# Reshaping a minibinder against a bacteriocin immunity protein

The starting design is a helical minibinder of 94 residues, set against a bacteriocin immunity protein from Enterococcus.

Target: MKPKAKRLYELIHEIYKQPTYPLSQVEKQAFFEAAQKLTNNQERISLIAYRLYLTEEKAAQSHQSYKELQYLKKLLLKYRWKYYLGAVLPSSFIR

Starting design: NKKKKDSKKLQEYVEDVKKLNFDNYSEEELKQIDSDFISRAIDYQKKWPEPSSLKKVEKQYKLSKEAQKQNPSEQNKKYLKKYKKLYKKLKKLQ

In silico complex, binder last:
């Protein structure tokens, strides 16, 4: 597992398993799927971050005092940016 | 010519964004940068459509459709509308 993927996985896993700030069933499913894709190297980290961000943002709004959840939100914004460089630019701009 | 000038402007913007240290920006600032980047890239492609981009734009259209369905917002609605128009335009050029 790549270092970035491992770092992201460990944070997602910590948030998923902790009992203090319960996630909704939808949020749990999204976190589980993101973790699974990271371990199996099924998708690029930037795409995983892009797909997870909206659900994580909603969870972070529900648990504003949970610092790890707020940190994950910012980390997802950072990692999904590489997705934009490849995804939203015209094909002529990509190598 | 206009295409070359517009392309240079977008490339300069892309290079400026690549240099950003995201740790120095708030969440709201990062969201605004994301929104501005997406809008500039789409607006360029609408003005200067590239048929070779069809597969990529189709993927973005599907992703923006899913995003609006899961989290309806004016921002997501705006991006869905822009990608839909761009997809249809590129499809005609096939």
């Amino acid at each position: 597992m790549k270092p970035k993927a491992k770092r992201l996985y460990e944070l997602i896993h910590e948030i998923y398993k902790q009992p203090t700030y319960p996630l909704s069933q939808v949020e749990k499913q999204a976190f589980f799927e993101a973790a699974q894709k990271l371990t199996n190297n099924q998708e690029r980290i930037s795409l995983i971050a892009y797909r997870l961000y909206l659900t994580e943002e909603k969870a972070a709004q529900s648990h504003q005092s949970y610092k790890e959840l707020q940190y994950l939100k910012k980390l997802l914004l950072k990692y999904r940016w590489k997705y934009y460089l490849g995804a939203v630019l015209p094909s002529s701009f990509i190598r | 010519n206009k295409k070359k000038k517009d392309s240079k402007k977008l490339q300069e913007y892309v290079e400026d964004v690549k240099k950003l240290n995201f740790d120095n920006y708030s969440e709201e600032e990062l969201k605004q940068i994301d929104s501005d980047f997406i809008s500039r890239a789409i607006d360029y492609q609408k003005k200067w459509p590239e048929p070779s981009s069809l597969k990529k734009v189709e993927k973005q259209y599907k992703l923006s459709k899913e995003a609006q369905k899961q989290n309806p917002s004016e921002q997501n609605k705006k991006y869905l509308k822009k990608y839909k128009k761009l997809y249809k335009k590129l499809k005609k050029l096939q």

The binder's first two helices cover a hydrophobic stretch of the target from W81 to F93, with salt bridges alongside. Its third helix runs from target S91 toward Y50. All structures and outcomes here come from computation, not experiment. Each variant is built on the best design so far, called the baseline.

## L30I and D34E

In helix 2, binder L30 rests against target K74 and L77, while D34 pairs with target R80 and touches W81 and Y84. With both substitutions, predicted affinity improves greatly, making this the baseline.

I30 keeps only the L77 contact, and E34 keeps all its partners. The longer glutamate may reach target R80 more comfortably, though neither substitution is tested alone.

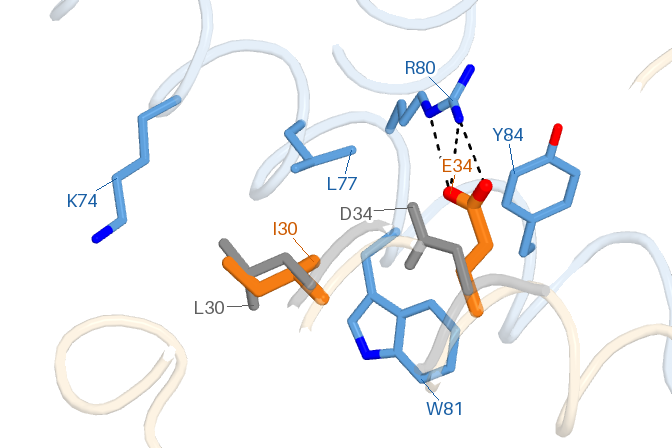
D34E and L30I beside target K74, L77, R80, W81 and Y84, with old side chains gray, new ones orange and target residues blue. Only one of the repeated predictions is pictured each time, with dashes for its possible hydrogen bonds; some don't hold up in repeat predictions, and the text doesn't count them.

## S52E, S53D and K59I

Binder S53 hydrogen-bonds to target S91, while S52 and K59 graze target S91 and L47, respectively. The variant is predicted to bind about as well as the baseline, which stays.

D53 preserves the hydrogen bonds, and E52 and I59 remain peripheral, which may explain the tie.

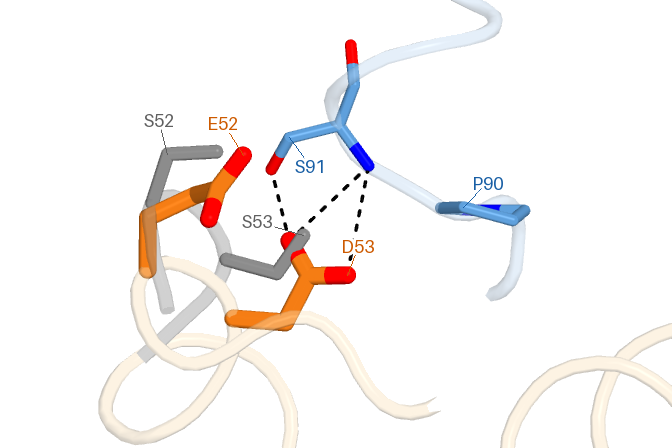
S53D and S52E near target P90 and S91.

## E27Q, I38M and K56E

Binder E27 forms a salt bridge with target K73, I38 leans on target Y84, and K56 hydrogen-bonds to the target backbone at G86 and L89. Once these substitutions are introduced, modelled binding becomes far weaker, and they are dropped.

No reliable pose emerges. Plausibly, glutamine forfeits the salt bridge and glutamate cannot replace lysine as a hydrogen-bond donor.

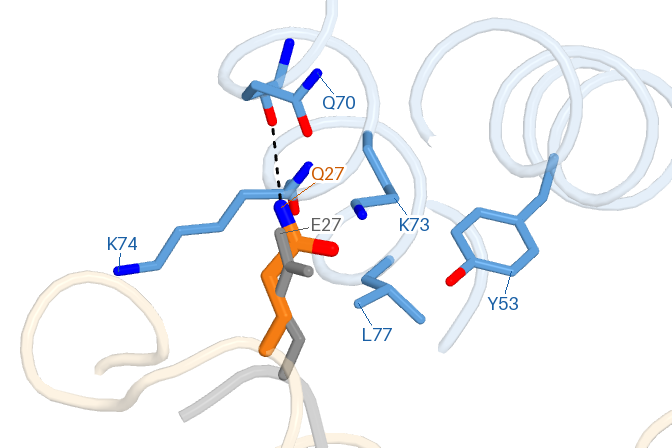
E27Q with target K73, K74 and L77.

## L10D and L63Y

Binder L10 touches target F93, and L63 lies against target Y50 and Y83. Computed affinity after this pair is sharply reduced, so the baseline stands.

The binder cannot be placed with confidence. A charge beside the hydrophobic F93 ring is a likely cost, although the bulkier tyrosine could also contribute.

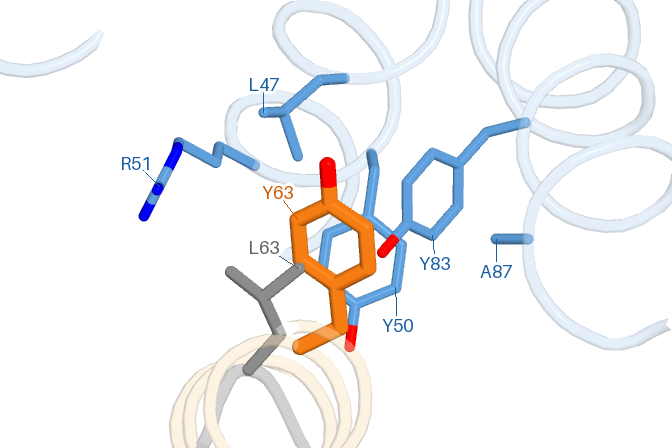
L63Y, laid onto the earlier design's pose, near target Y50, R51 and Y83.

## L10F, F37R and E50D

Binder L10 meets target F93, F37 nestles among target W81, L85, V88 and L89, and E50 hydrogen-bonds to target S91 and S92. This variant's predicted affinity is far below the baseline's, and it is discarded.

Its pose is uncertain. Arginine is the main suspect, since burying a charge in a hydrophobic cluster is costly.

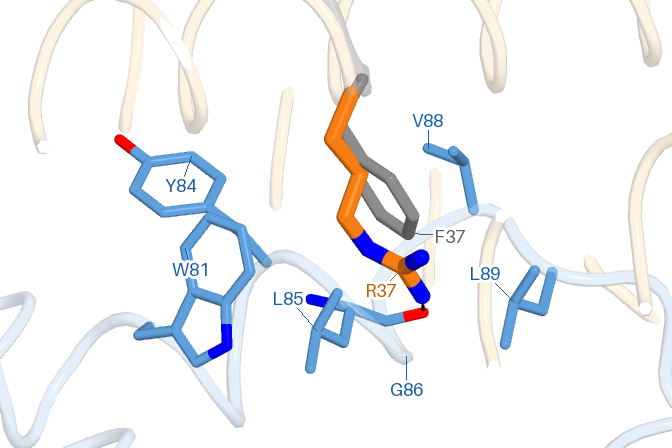
F37R among target W81, L85, V88 and L89.

## F22H, E27P and Y83E

Binder F22 contacts target K78 and W81, E27 pairs with target K73, and the binder's own Y83 touches target V88. Predicted affinity falls steeply, leaving the baseline in place.

H22 keeps its neighbours and E83 meets target Y50, but P27 loses the salt bridge. That loss, together with replacing two aromatic residues by more polar ones, may loosen the interface.

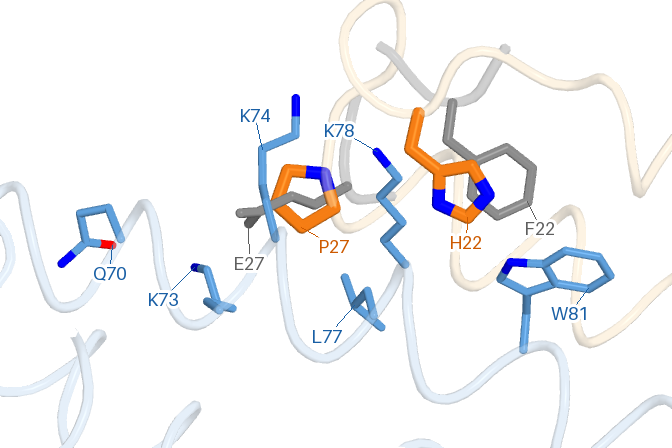
E27P and F22H beside target K73, L77, K78 and W81.

## S7A and S52E

Binder S7 and S52 only brush target F93 and S91, respectively. This variant is expected to bind much like the baseline and is not kept.

A7 now rests on target F93, while E52 stays at the fringe. Such a small added contact apparently matters little.

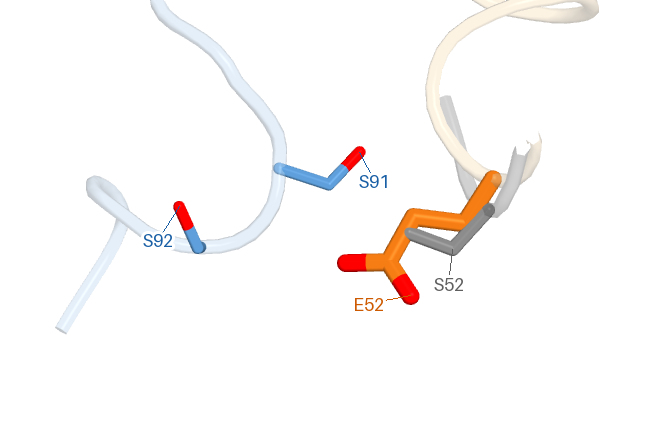
S52E near target S91 and S92.

## Q11N, Q45K and L63K

Binder Q11 touches target F93, Q45 hydrogen-bonds to the target's V88 backbone, and L63 meets target Y50 and Y83. With these substitutions, the design becomes a much weaker binder in the prediction and is set aside.

N11 and K45 retain those contacts, but K63 trades its packing for a hydrogen bond to target Y83. Binder E50 and S53 also lose hydrogen bonds, so the damage may be spread out.

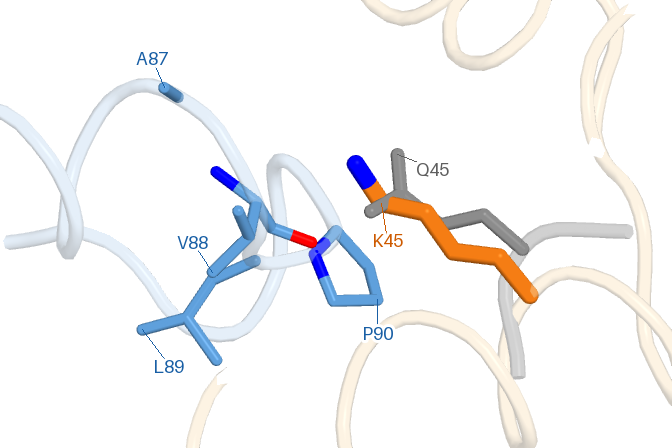
Q45K beside target V88, L89 and P90.

## E50D and S52A

Binder E50 hydrogen-bonds to target S91 and S92, while S52 hardly reaches S91. Modelled affinity afterward is essentially unchanged, and the baseline stays.

The shorter D50 loses those bonds, and A52 remains marginal. The bonds therefore seem dispensable here, perhaps because water can replace them.

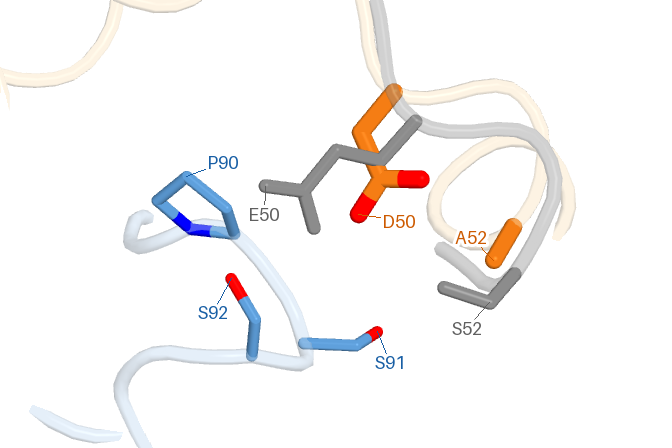
E50D and S52A near target P90, S91 and S92.

## E34L, F37M and K59L

Binder E34 pairs with target R80, F37 fills the hydrophobic cluster, and K59 skims target L47. Predicted affinity is greatly diminished, so none of these is carried forward.

L34 has no salt bridge, and M37 reaches only target W81 and L85. Although L59 gains target Y83 and G86, helix 1 loses contacts. The acid and the aromatic ring probably help seat both helices.

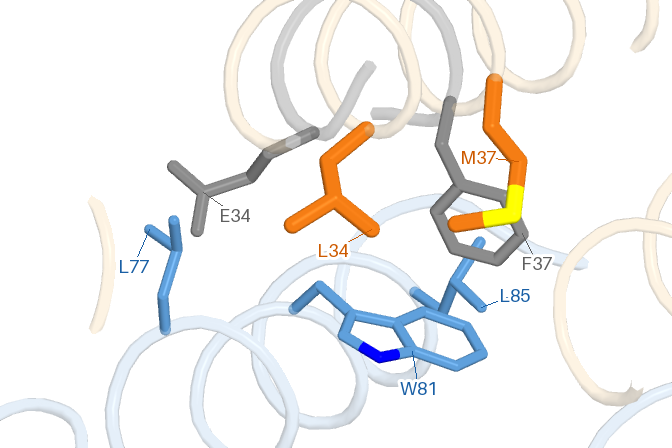
F37M and E34L with target L77, W81 and L85, the old binder laid onto the new pose.

## L63H and E66K

Binder L63 sits against target Y50 and Y83, and E66 lightly touches target R51. This variant is predicted to bind better than the baseline and replaces it.

H63 hydrogen-bonds to target Y50 and lies against Y50 and L54, while K66 finds no stable partner. A compact polar ring may suit this patch, though the charge reversal could also help.

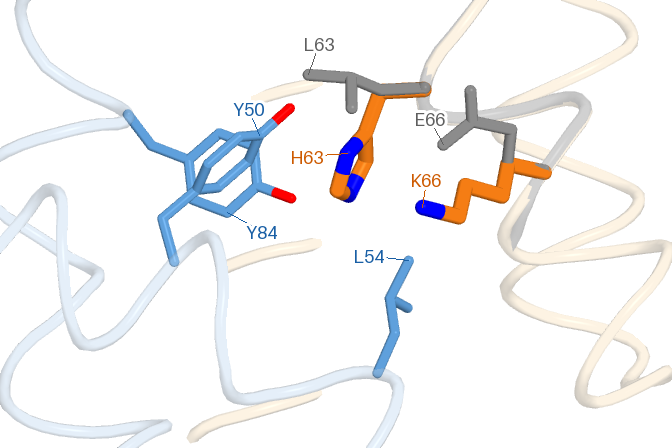
L63H and E66K with target Y50, L54 and Y84, the old binder laid onto the new pose.

## L10F, I33M and A67K

Binder L10 now contacts target L89 and F93, I33 touches target W81, and A67 meets target L54. Once all three are replaced, computed binding becomes far weaker, and the baseline holds.

F10 and M33 keep their partners, but K67 leaves L54, the pose shifts, and binder H63 loses its hydrogen bond. The larger or longer side chains may not fit the original seating.

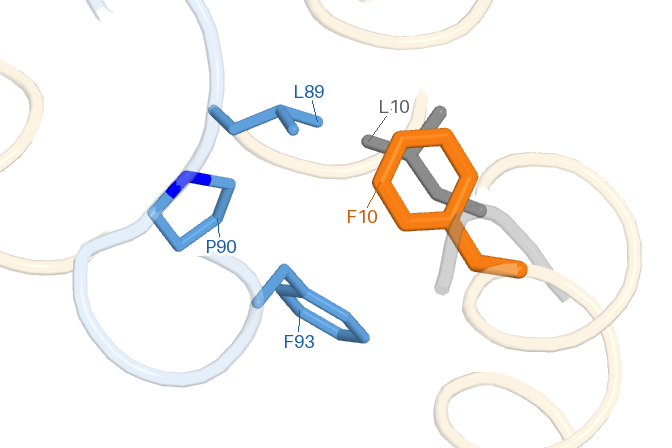
L10F beside target L89, P90 and F93.

## S52E, S53D and K59I, revisited

This trio returns on a baseline carrying H63 and K66. Binder S53 hydrogen-bonds to target S91, S52 grazes it, and K59 has no lasting contact. Predicted affinity after the substitutions is improved, and all three are kept.

D53 holds the hydrogen bonds and I59 stays peripheral, but E52 now touches target S91 and forms a salt bridge with R95. That bridge, absent earlier, may explain why the same substitutions help in this background.

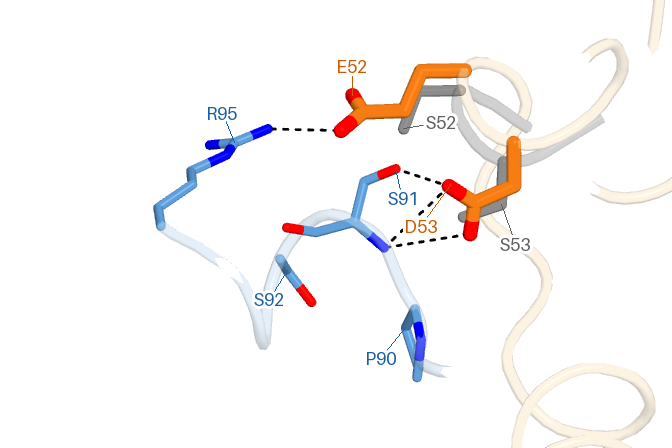
S53D and S52E near target S91, S92 and R95.

## Q45F and K56E

Binder Q45 and K56 hydrogen-bond to the target backbone at V88 and L89, respectively. The variant's modelled affinity is much lower than the baseline's, so it is dropped.

F45 touches target V88 and E56 bonds to target Y83, but both backbone bonds vanish, and binder Y44 leaves target P90 and F93. Neither new side chain can donate to a backbone carbonyl, a likely cause.

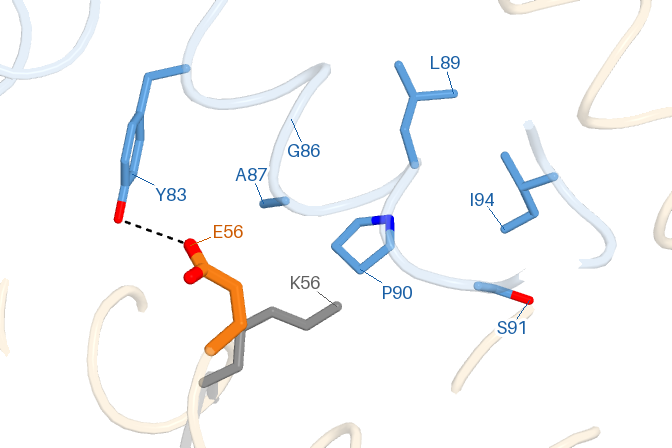
K56E with target Y83, G86, A87 and L89.

## D23S, K31I and N71H

Binder D23 and K31 form salt bridges with target K78 and E57, respectively, and N71 hydrogen-bonds to E57. Predicted affinity declines, and the baseline is retained.

S23 still hydrogen-bonds to target K78, but I31 and H71 merely rest against target L77 and E57. Losing the charge pairs probably accounts for the decline.

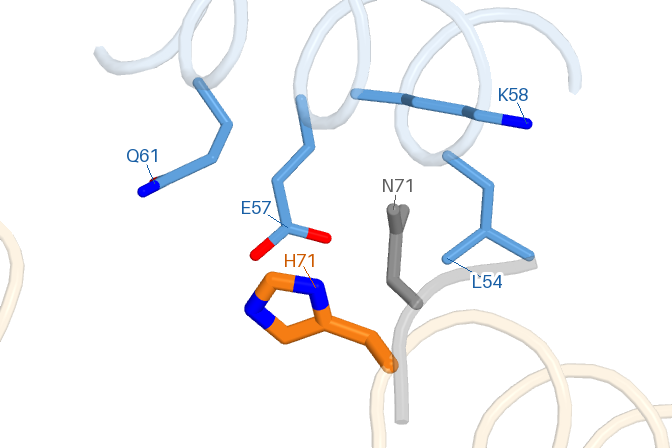
N71H near target L54, E57, K58 and Q61.

## K46L, K78E and Y79L

Binder K46 in helix 2, and binder K78 and Y79 in helix 4, make no consistent contact with the target. This variant is expected to bind better than the baseline and takes its place.

The new residues also stay off the interface, while contacts elsewhere come and go. The contacts do not explain the gain, though an effect on the binder's fold or overall charge is possible.

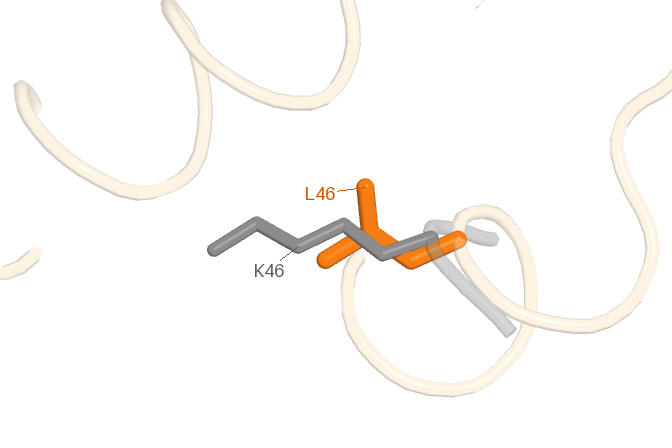
K46L, with no target residue close enough to draw.

## E34Y and H63W

Binder E34 pairs with target R80, and H63 lies against target Y50 and L54. With both substitutions, the design becomes a weaker binder in the prediction and is not adopted.

Y34 gains hydrogen bonds to the target backbone at L77 and W81, and W63 adds target R51. These contacts apparently fail to offset the lost salt bridge or the added bulk.

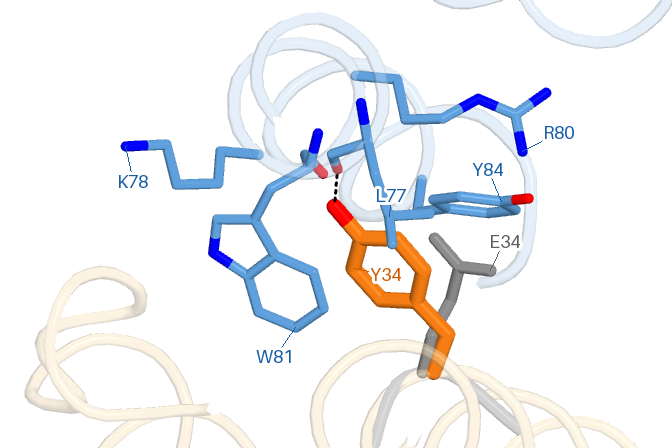
E34Y among target L77, R80, W81 and Y84.

## What this target wants from a binder

The best design is the K46L, K78E and Y79L variant, which also carries L30I, D34E, L63H, E66K, S52E, S53D and K59I. Its interface is confidently modelled, and it is predicted to bind far better than the start.

Final design: NKKKKDSKKLQEYVEDVKKLNFDNYSEEEIKQIESDFISRAIDYQLKWPEPEDLKKVEIQYKHSKKAQKQNPSEQNKELLKKYKKLYKKLKKLQ

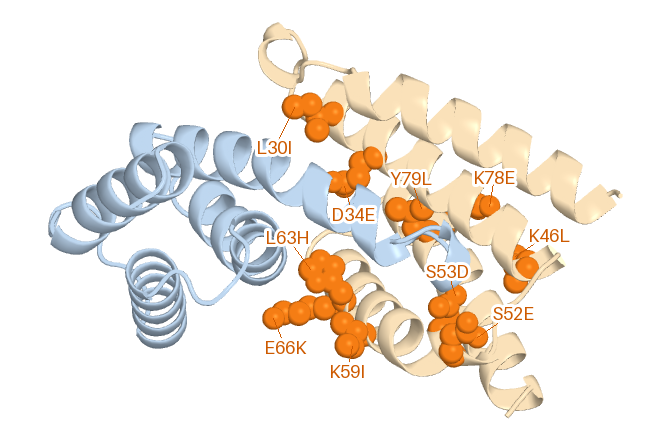
The final complex, with the target pale blue, the binder pale orange and side chains that differ from the start as orange spheres.

The predictions favor a hydrophobic center, with binder F37 against target W81, L85, V88 and L89, and binder L10 and Y44 around target F93. Around it they favor complementary charges: binder E34, E27, D23 and K31 facing target R80, K73, K78 and E57, respectively. They also favor hydrogen-bond donors at binder positions 45 and 56 for the target backbone, and a compact ring such as histidine at 63 beside target Y50 and L54. Binder positions 50, 52 and 53 are more forgiving, and their value can depend on the rest of the design.

Because the substitutions come in groups, these preferences are inferences. Still, the predictions argue against putting charge in the hydrophobic center, removing the donors that meet the backbone, or trading salt bridges for extra bulk.